# Building a three-helix minibinder against a DUF5615 domain from Cyanophyceae

The target is a DUF5615 domain-containing protein from Cyanophyceae, the cyanobacteria; the sequence shown may be one domain of it. "DUF" marks a domain of unknown function.

Target sequence: MIRLYLDEDSQDRSLLRALRARNIDAIAVQEPQTEGLIDVEQLRLATKQRRVLYSHNIGDFYQLHTEFIASGEKHSRIALLAQNYSVGEQVRAILEFISNKTAEEMESQLEFLSKYLRS

The site combines a helical stretch from Ile58 to Ser71, strand residues including Leu110 and Phe112, the start of another helix at Ser114 and Lys115, and a loop holding Ala82 and Tyr85. It is a mixed surface, with greasy patches beside polar and charged groups.

The binder is a 70-residue minibinder with three helices. Helix 1 runs along the target's 58–71 stretch, helix 2 spans from the Ala82 loop to Tyr62, and helix 3 reaches from Ala70 to the strand at Leu110.

Starting binder: QELSEEEKKYVKQEAQVAVDAIADAEGDDEKAIETIEKFLRLFKERAEESGNDNLARLFDSLLEALESNQ

Here is the predicted structure of the unmutated complex.
């Protein structure tokens, strides 16, 4: 089963609680780590823990993904969703993502979860 | 598969241009995806025109991955 790492900007308490109520293994970066961790460090931490990084910061993580591919550095996957969705919509998109993807070894992929909300 | 340091620097610079355009798109996923696709096509085209096969292949693979996730 896919496990999640919510980045600093996506760690909404209501979202985290809703995911855990559905037995989804999700963690968030907590103080004091948030002050010292930049996006690359968050992605590497999520990768070390074999977690998909979930973020609302499309531009920064797309840039980071491109740089990882260019350098040959692997990551465990990035899942992106813009900030304009409700907690319920985020949970629905995440549940569809998890049900449509298997847990795999590190697979340097970046996915937009909005596709799970369009249908 | 690993790019040279100059190629990595070029990738970082081109990605920043796309990121700046995404910031102007007000956080709309579909607009962000369209913007990324347009810049990847441009970057691939310029790499092909310059004869830089490593960069062209990288941008093509990123474009293919983006399109398959839609």
């Amino acid at each position: 089963m896919i496990r999640l790492y919510l980045d600093e900007d996506s760690q909404d308490r209501s979202l985290l609680r809703a995911l855990r109520a559905r037995n989804i293994d999700a963690i968030a970066v907590q103080e004091p780590q948030t002050e010292g961790l930049i996006d690359v460090e968050q992605l590497r931490l999520a990768t070390k823990q074999r977690r998909v990084l979930y973020s609302h910061n499309i531009g920064d993580f797309y840039q980071l993904h491109t740089e990882f591919i260019a350098s040959g550095e692997k990551h465990s996957r990035i899942a992106l969703l813009a900030q304009n969705y409700s907690v319920g919509e985020q949970v629905r998109a995440i549940l569809e993502f998890i049900s449509n993807k298997t847990a795999e070894e590190m697979e340097s992929q970046l996915e937009f979860l909005s596709k799970y909300l369009r249908s | 598969q690993e790019l040279s340091e100059e190629e990595k620097k070029y990738v970082k610079q081109e990605a920043q241009v796309a990121v700046d355009a995404i910031a102007d798109a007000e956080g709309d996923d579909e607009k962000a995806i369209e913007t990324i696709e347009k810049f990847l096509r441009l970057f691939k085209e310029r790499a092909e025109e310059s004869g830089n096969d490593n960069l062209a292949r990288l941008f093509d693979s990123l474009l293919e991955a983006l399109e398959s996730n839609q």

No laboratory measurements went into this: the structures and the effects on binding are all computed predictions. Each candidate below is compared with the parent, meaning the best design so far.

## The Ala82 loop and the neighbouring strand

The first candidate carries the swap D29V. Asp29 opens helix 2 of the binder, and its side chain hydrogen-bonds to the backbone of the target's Ala82 and to Tyr85, while also touching Ser114. This candidate ranks far worse than the parent, so Asp29 stays. The model gives no binding arrangement it trusts, leaving no new contacts to read. A likely reason is that valine, being nonpolar, cannot replace those hydrogen bonds.

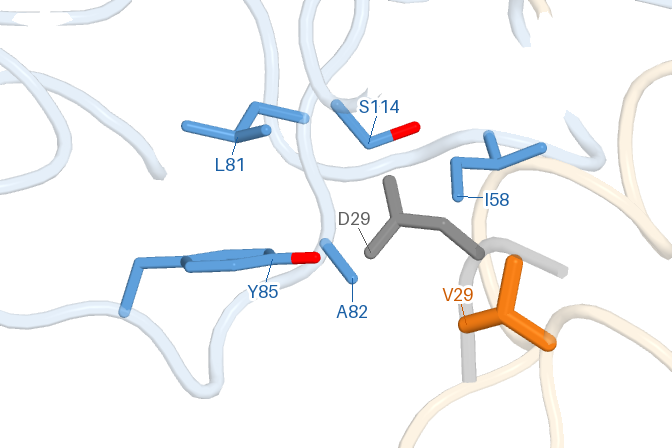
Close-up of D29V, laid onto the earlier design's pose, with target residues Ile58, Leu81, Ala82, Tyr85 and Ser114. Dashes in these pictures mark polar contacts in a single prediction; some don't hold up in repeat predictions, and the text doesn't count them.

Next comes N69D, near the end of helix 3. In the parent, the Asn69 side chain hydrogen-bonds to the backbone of target Leu110, its own backbone bonds to Lys115, and it sits against Glu111. The candidate ranks about level with the parent, which is kept. Asp69 bonds to the backbone of Phe112 instead of Leu110 and adds a salt bridge with Lys115, but it also brings a negative charge close to Glu111. Attraction and repulsion may roughly cancel.

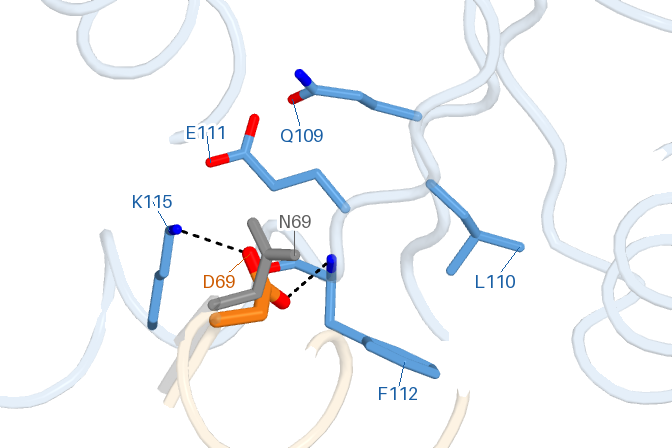
Close-up of N69D with target residues Gln109, Leu110, Glu111, Phe112 and Lys115.

## The helix end at Ala70 and Ser71

L3A trims a residue in the loop ahead of helix 1. Leu3 rests against the target's Ala70. By the model, the candidate is much less likely to bind, and the parent keeps Leu3. No reliable pose comes back. Alanine is probably too small to fill the space leucine occupies against Ala70.

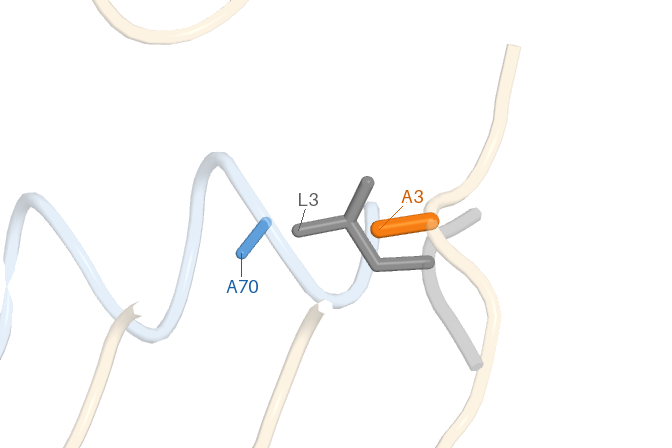
Close-up of L3A with target residue Ala70.

K8I is a swap on helix 1, where Lys8 lies against the target's Ser71. The modelled interaction gets stronger, and Ile8 is carried forward into the parent. The listed contact is still just Ser71, so the contacts alone don't explain the gain. One inference is that lysine's charge has no partner here, making a nonpolar side chain less costly to bury.

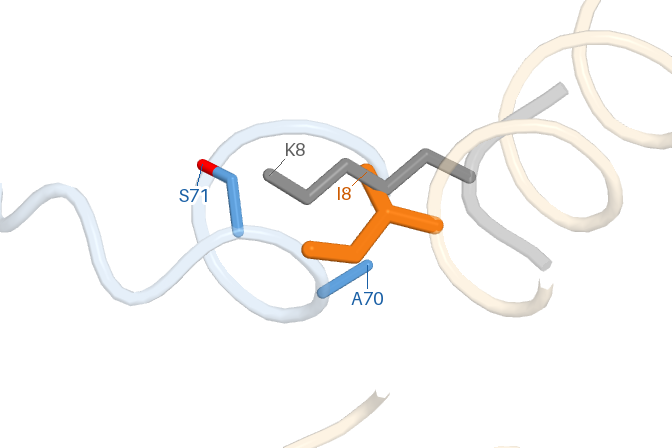
Close-up of K8I with target residues Ala70 and Ser71.

## Tyr62, the Ala82 loop and the Thr66–Ser71 face

L40H lies towards the end of helix 2, where Leu40 makes only marginal contact with the target's Tyr62. The candidate and the parent rank about the same, so Leu40 remains. The modelled contacts do change: His40 hydrogen-bonds to Tyr62 and lies against it, Ala18 and Ile22 of the binder also reach Tyr62, and Ala15 meets Thr66. Histidine's polar, aromatic ring suits a tyrosine, but the extra contact brings no clear predicted gain here.

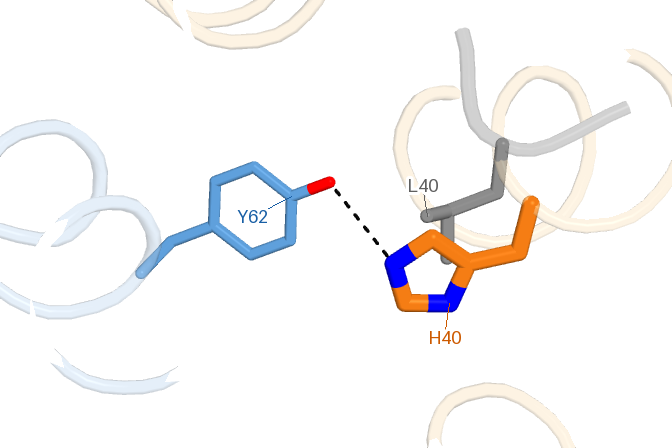
Close-up of L40H with target residue Tyr62.

D29P returns to the start of helix 2. Asp29 still bonds to the Ala82 backbone and to Tyr85, and it touches Ser114. The swap is predicted to impair binding severely, and it is dropped. Again the model offers no pose worth trusting. Proline's side chain has neither charge nor hydrogen-bonding groups, so it presumably cannot do aspartate's job.

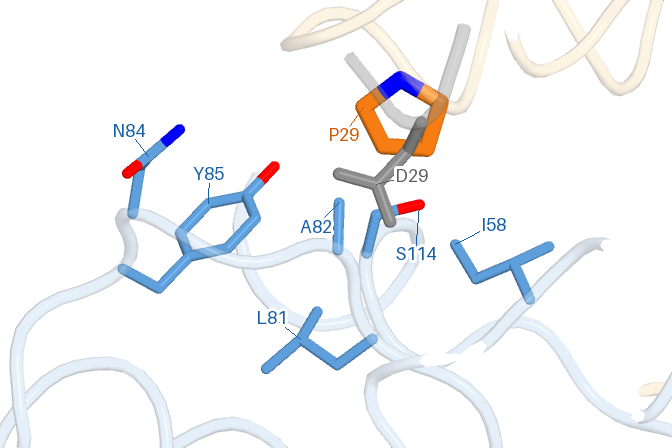
Close-up of D29P with target residues Ile58, Leu81, Ala82, Asn84, Tyr85 and Ser114.

I8L exchanges one greasy side chain for another of the same size at the position beside Ser71. There is no real difference in rank, and the parent keeps Ile8. Leu8 touches Ala70 as well as Ser71. This spot appears to tolerate either shape, which fits the idea that nonpolar character matters more than exact branching.

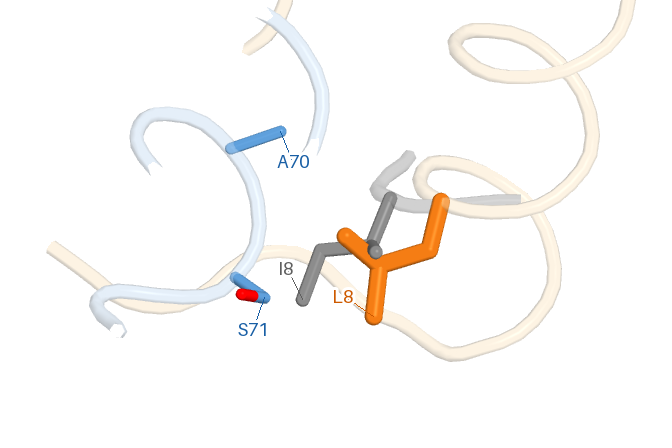
Close-up of I8L with target residues Ala70 and Ser71.

L58F changes the start of helix 3, where Leu58 sits on the target's Ile69 and Ala70. This candidate ranks better, and Phe58 joins Ile8 in the parent. The new side chain keeps both contacts and adds Thr66. The larger aromatic ring likely covers more of this mostly nonpolar patch.

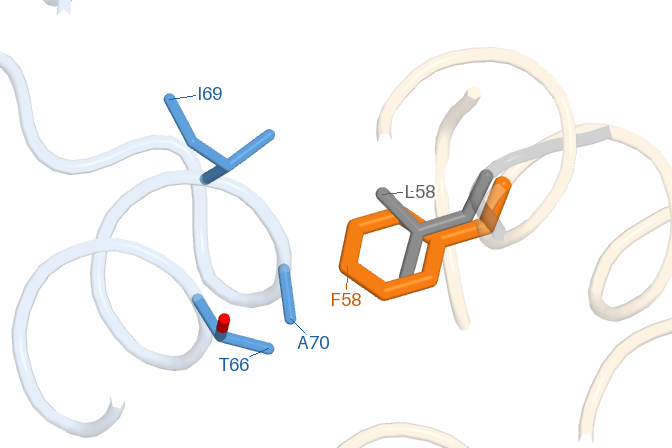
Close-up of L58F with target residues Thr66, Ile69 and Ala70.

F58Q tests the same position with a polar residue, replacing the ring that covers Thr66, Ile69 and Ala70. The result is a far worse rank, and Phe58 stays. The predicted complex is no longer reliable. Glutamine's polar amide probably fits poorly against Ile69 and Ala70.

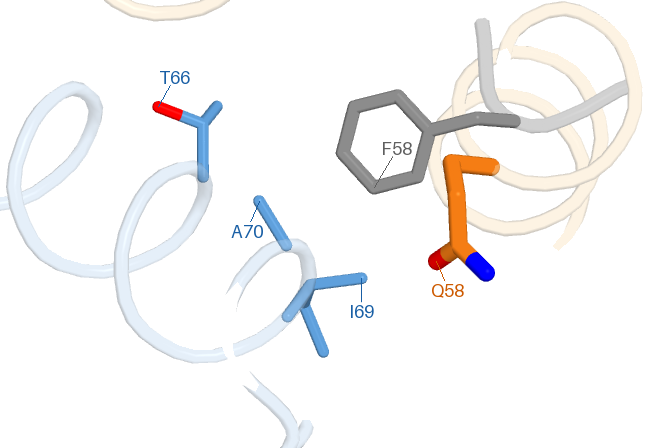
Close-up of F58Q with target residues Thr66, Ile69 and Ala70.

V11K sits on helix 1, where Val11 presses on the target's Ala70. The model considers this candidate far less likely to bind, and the parent keeps Val11. No dependable pose emerges. A likely cause is lysine's positive charge, placed where a small nonpolar side chain had met alanine.

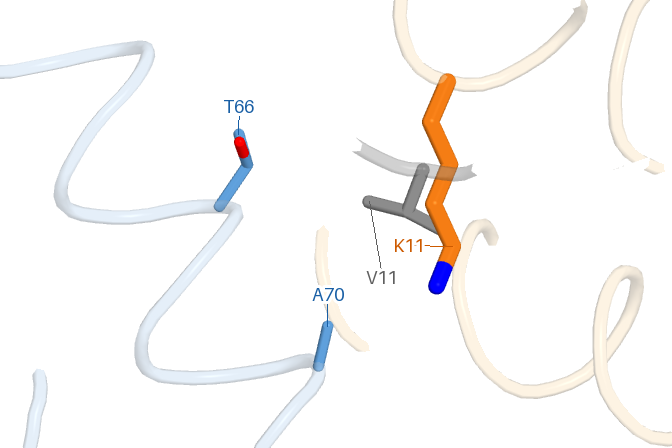
Close-up of V11K with target residues Thr66 and Ala70.

## Phe112 and its surroundings

The next candidate pairs I36L with N69L. Ile36, on helix 2, touches the target's Tyr62 and Phe112; Asn69 hydrogen-bonds to the Leu110 backbone and to Lys115, and lies against Glu111. Together the swaps rank far worse, and neither is kept. Leu36 holds the same contacts as before, while Leu69 keeps only Glu111. Elsewhere, Asp29 gives up Tyr85 and bonds to Ser114. The lost hydrogen bonds at position 69 are a plausible cause, since leucine's side chain cannot form them, but the pair was not tested apart.

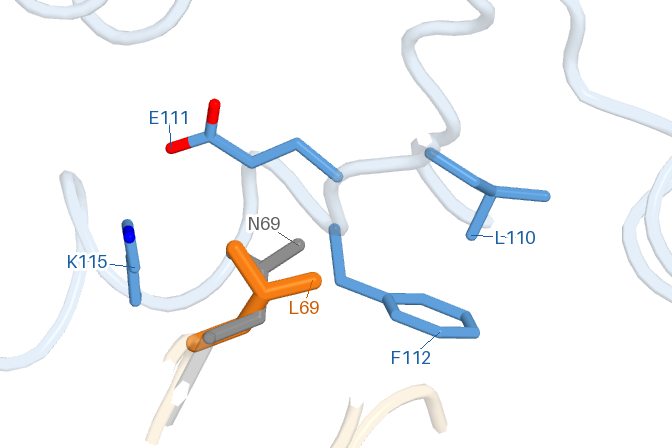
Close-up of N69L with target residues Leu110, Glu111, Phe112 and Lys115.

I33Y enlarges a helix 2 residue that rests on the target's Phe112. It is predicted to weaken binding, and Ile33 stays. Tyr33 still meets Phe112, but the surroundings shift: Ile8 loses Ser71, Asp29 no longer packs against Tyr85, and Leu62 trades Thr66 for Ile69. Asn69 gains a hydrogen bond to Gln109. The bulkier ring may be disturbing neighbours that already fit.

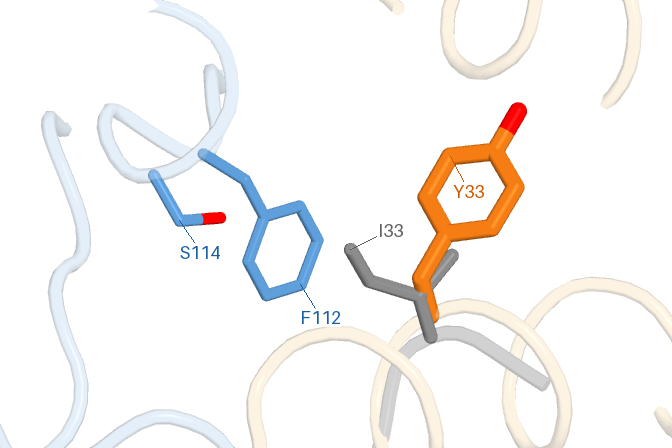
Close-up of I33Y with target residues Phe112 and Ser114.

## The Ala82 loop and the helix face revisited

D29N is the gentlest swap at this position: asparagine is nearly the same size as aspartate and still polar, but uncharged. The parent's Asp29 bonds to the Ala82 backbone and to Tyr85. The candidate ranks far worse, and aspartate is retained. The model finds no convincing pose. Since size barely changes, the negative charge itself looks important.

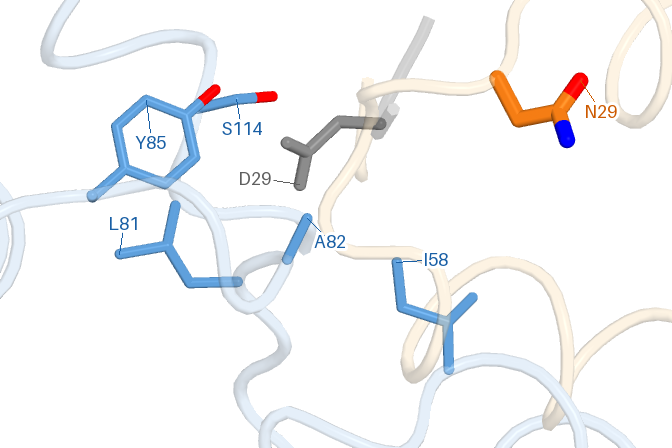
Close-up of D29N, laid onto the earlier design's pose, with target residues Ile58, Leu81, Ala82, Tyr85 and Ser114.

A double candidate combines V11P with F58W. Val11 touches the target's Ala70, and Phe58 covers Thr66, Ile69 and Ala70. Predicted binding suffers badly, and both parent residues remain. With no trustworthy pose, the contacts cannot separate the two swaps. Proline within a helix is a common source of disruption, but tryptophan's extra bulk could contribute too.

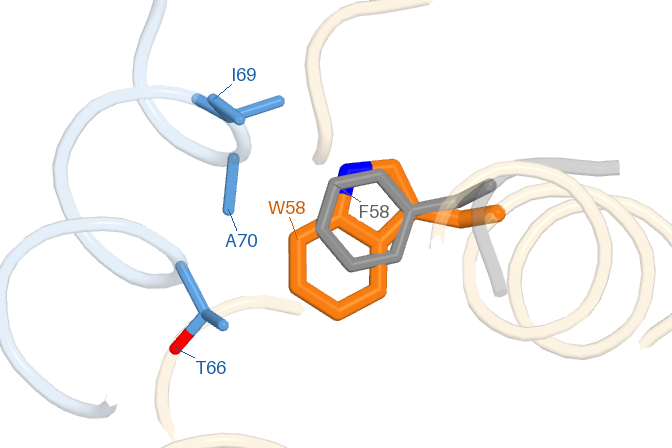
Close-up of F58W with target residues Thr66, Ile69 and Ala70.

## Phe112 again, and the Tyr62–Thr66 stretch

I33F puts a ring without a hydroxyl where Ile33 meets Phe112. The candidate ranks worse than the parent, so isoleucine stays. Phe33 keeps the Phe112 contact, and Leu62 gains Ile69, so the contact list shows no obvious loss. As with tyrosine, the ring's size may be the problem.

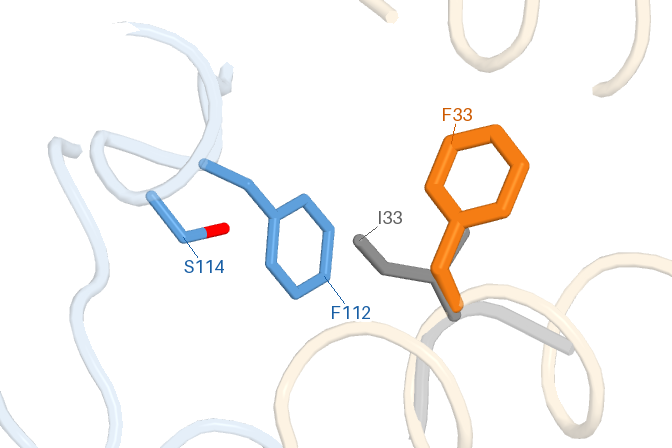
Close-up of I33F with target residues Phe112 and Ser114.

A15I and L40H come as a pair. Ala15, on helix 1, touches the target's Gln63 and Thr66, while Leu40 hardly meets Tyr62. The modelled interaction gets stronger, and both swaps enter the parent. Ile15 keeps its two contacts; His40 hydrogen-bonds to Tyr62 and packs against it. Ala18, Val19 and Ile22 also reach Tyr62, while Leu62 loses Thr66. Isoleucine's larger nonpolar surface may help, but A15I was never tried alone. L40H alone made no clear difference in an earlier parent, so the gain belongs to the pair.

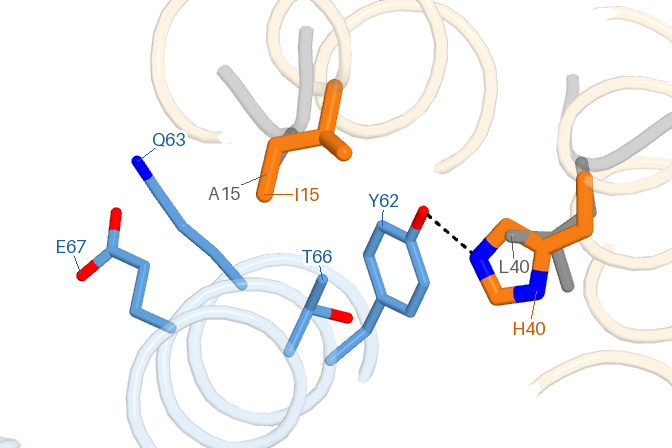
Close-up of A15I and L40H with target residues Tyr62, Gln63, Thr66 and Glu67.

## The best design

The best-ranked design is this latest parent, which differs from the start by K8I, A15I, L40H and L58F. It ranks far better than the starting binder, and its predicted interface is confident. Whether it binds in reality is unknown.

Final binder: QELSEEEIKYVKQEIQVAVDAIADAEGDDEKAIETIEKFHRLFKERAEESGNDNLARFFDSLLEALESNQ

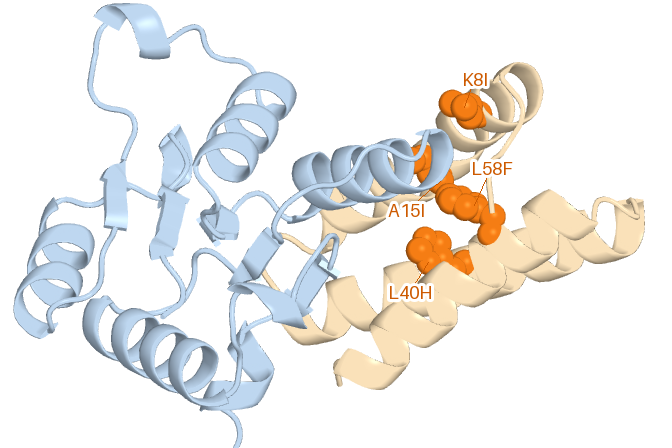
The whole final complex, with the target pale blue, the binder pale orange, and the side chains that differ from the start as orange spheres.

## What this target wants from a binder

At the Ala82 loop, the predictions favor aspartate at binder position 29. Valine, proline and even asparagine all rank far worse, so both the hydrogen bonding and the negative charge seem worth protecting.

Around Ala70, they favor nonpolar side chains of adequate size. Leucine at position 3 should not be cut to alanine, and valine at 11 should not become lysine. Position 8 accepts isoleucine or leucine, both apparently preferable to lysine. At 58, phenylalanine is favored over leucine, and glutamine is best avoided; tryptophan remains unresolved because it arrived with a proline.

Against Phe112, isoleucine at 33 is favored over either larger aromatic tried. Near Lys115, position 69 accepts asparagine or aspartate. Leucine there is a risk, though it was seen only alongside I36L.

Along Tyr62 to Thr66, isoleucine at 15 with histidine at 40 is favored as a pair, with the share of each unsettled. Other contacting positions, such as Lys12, Val19, Ile22 and Leu66, were never varied, so their importance is inferred from the modelled contacts alone.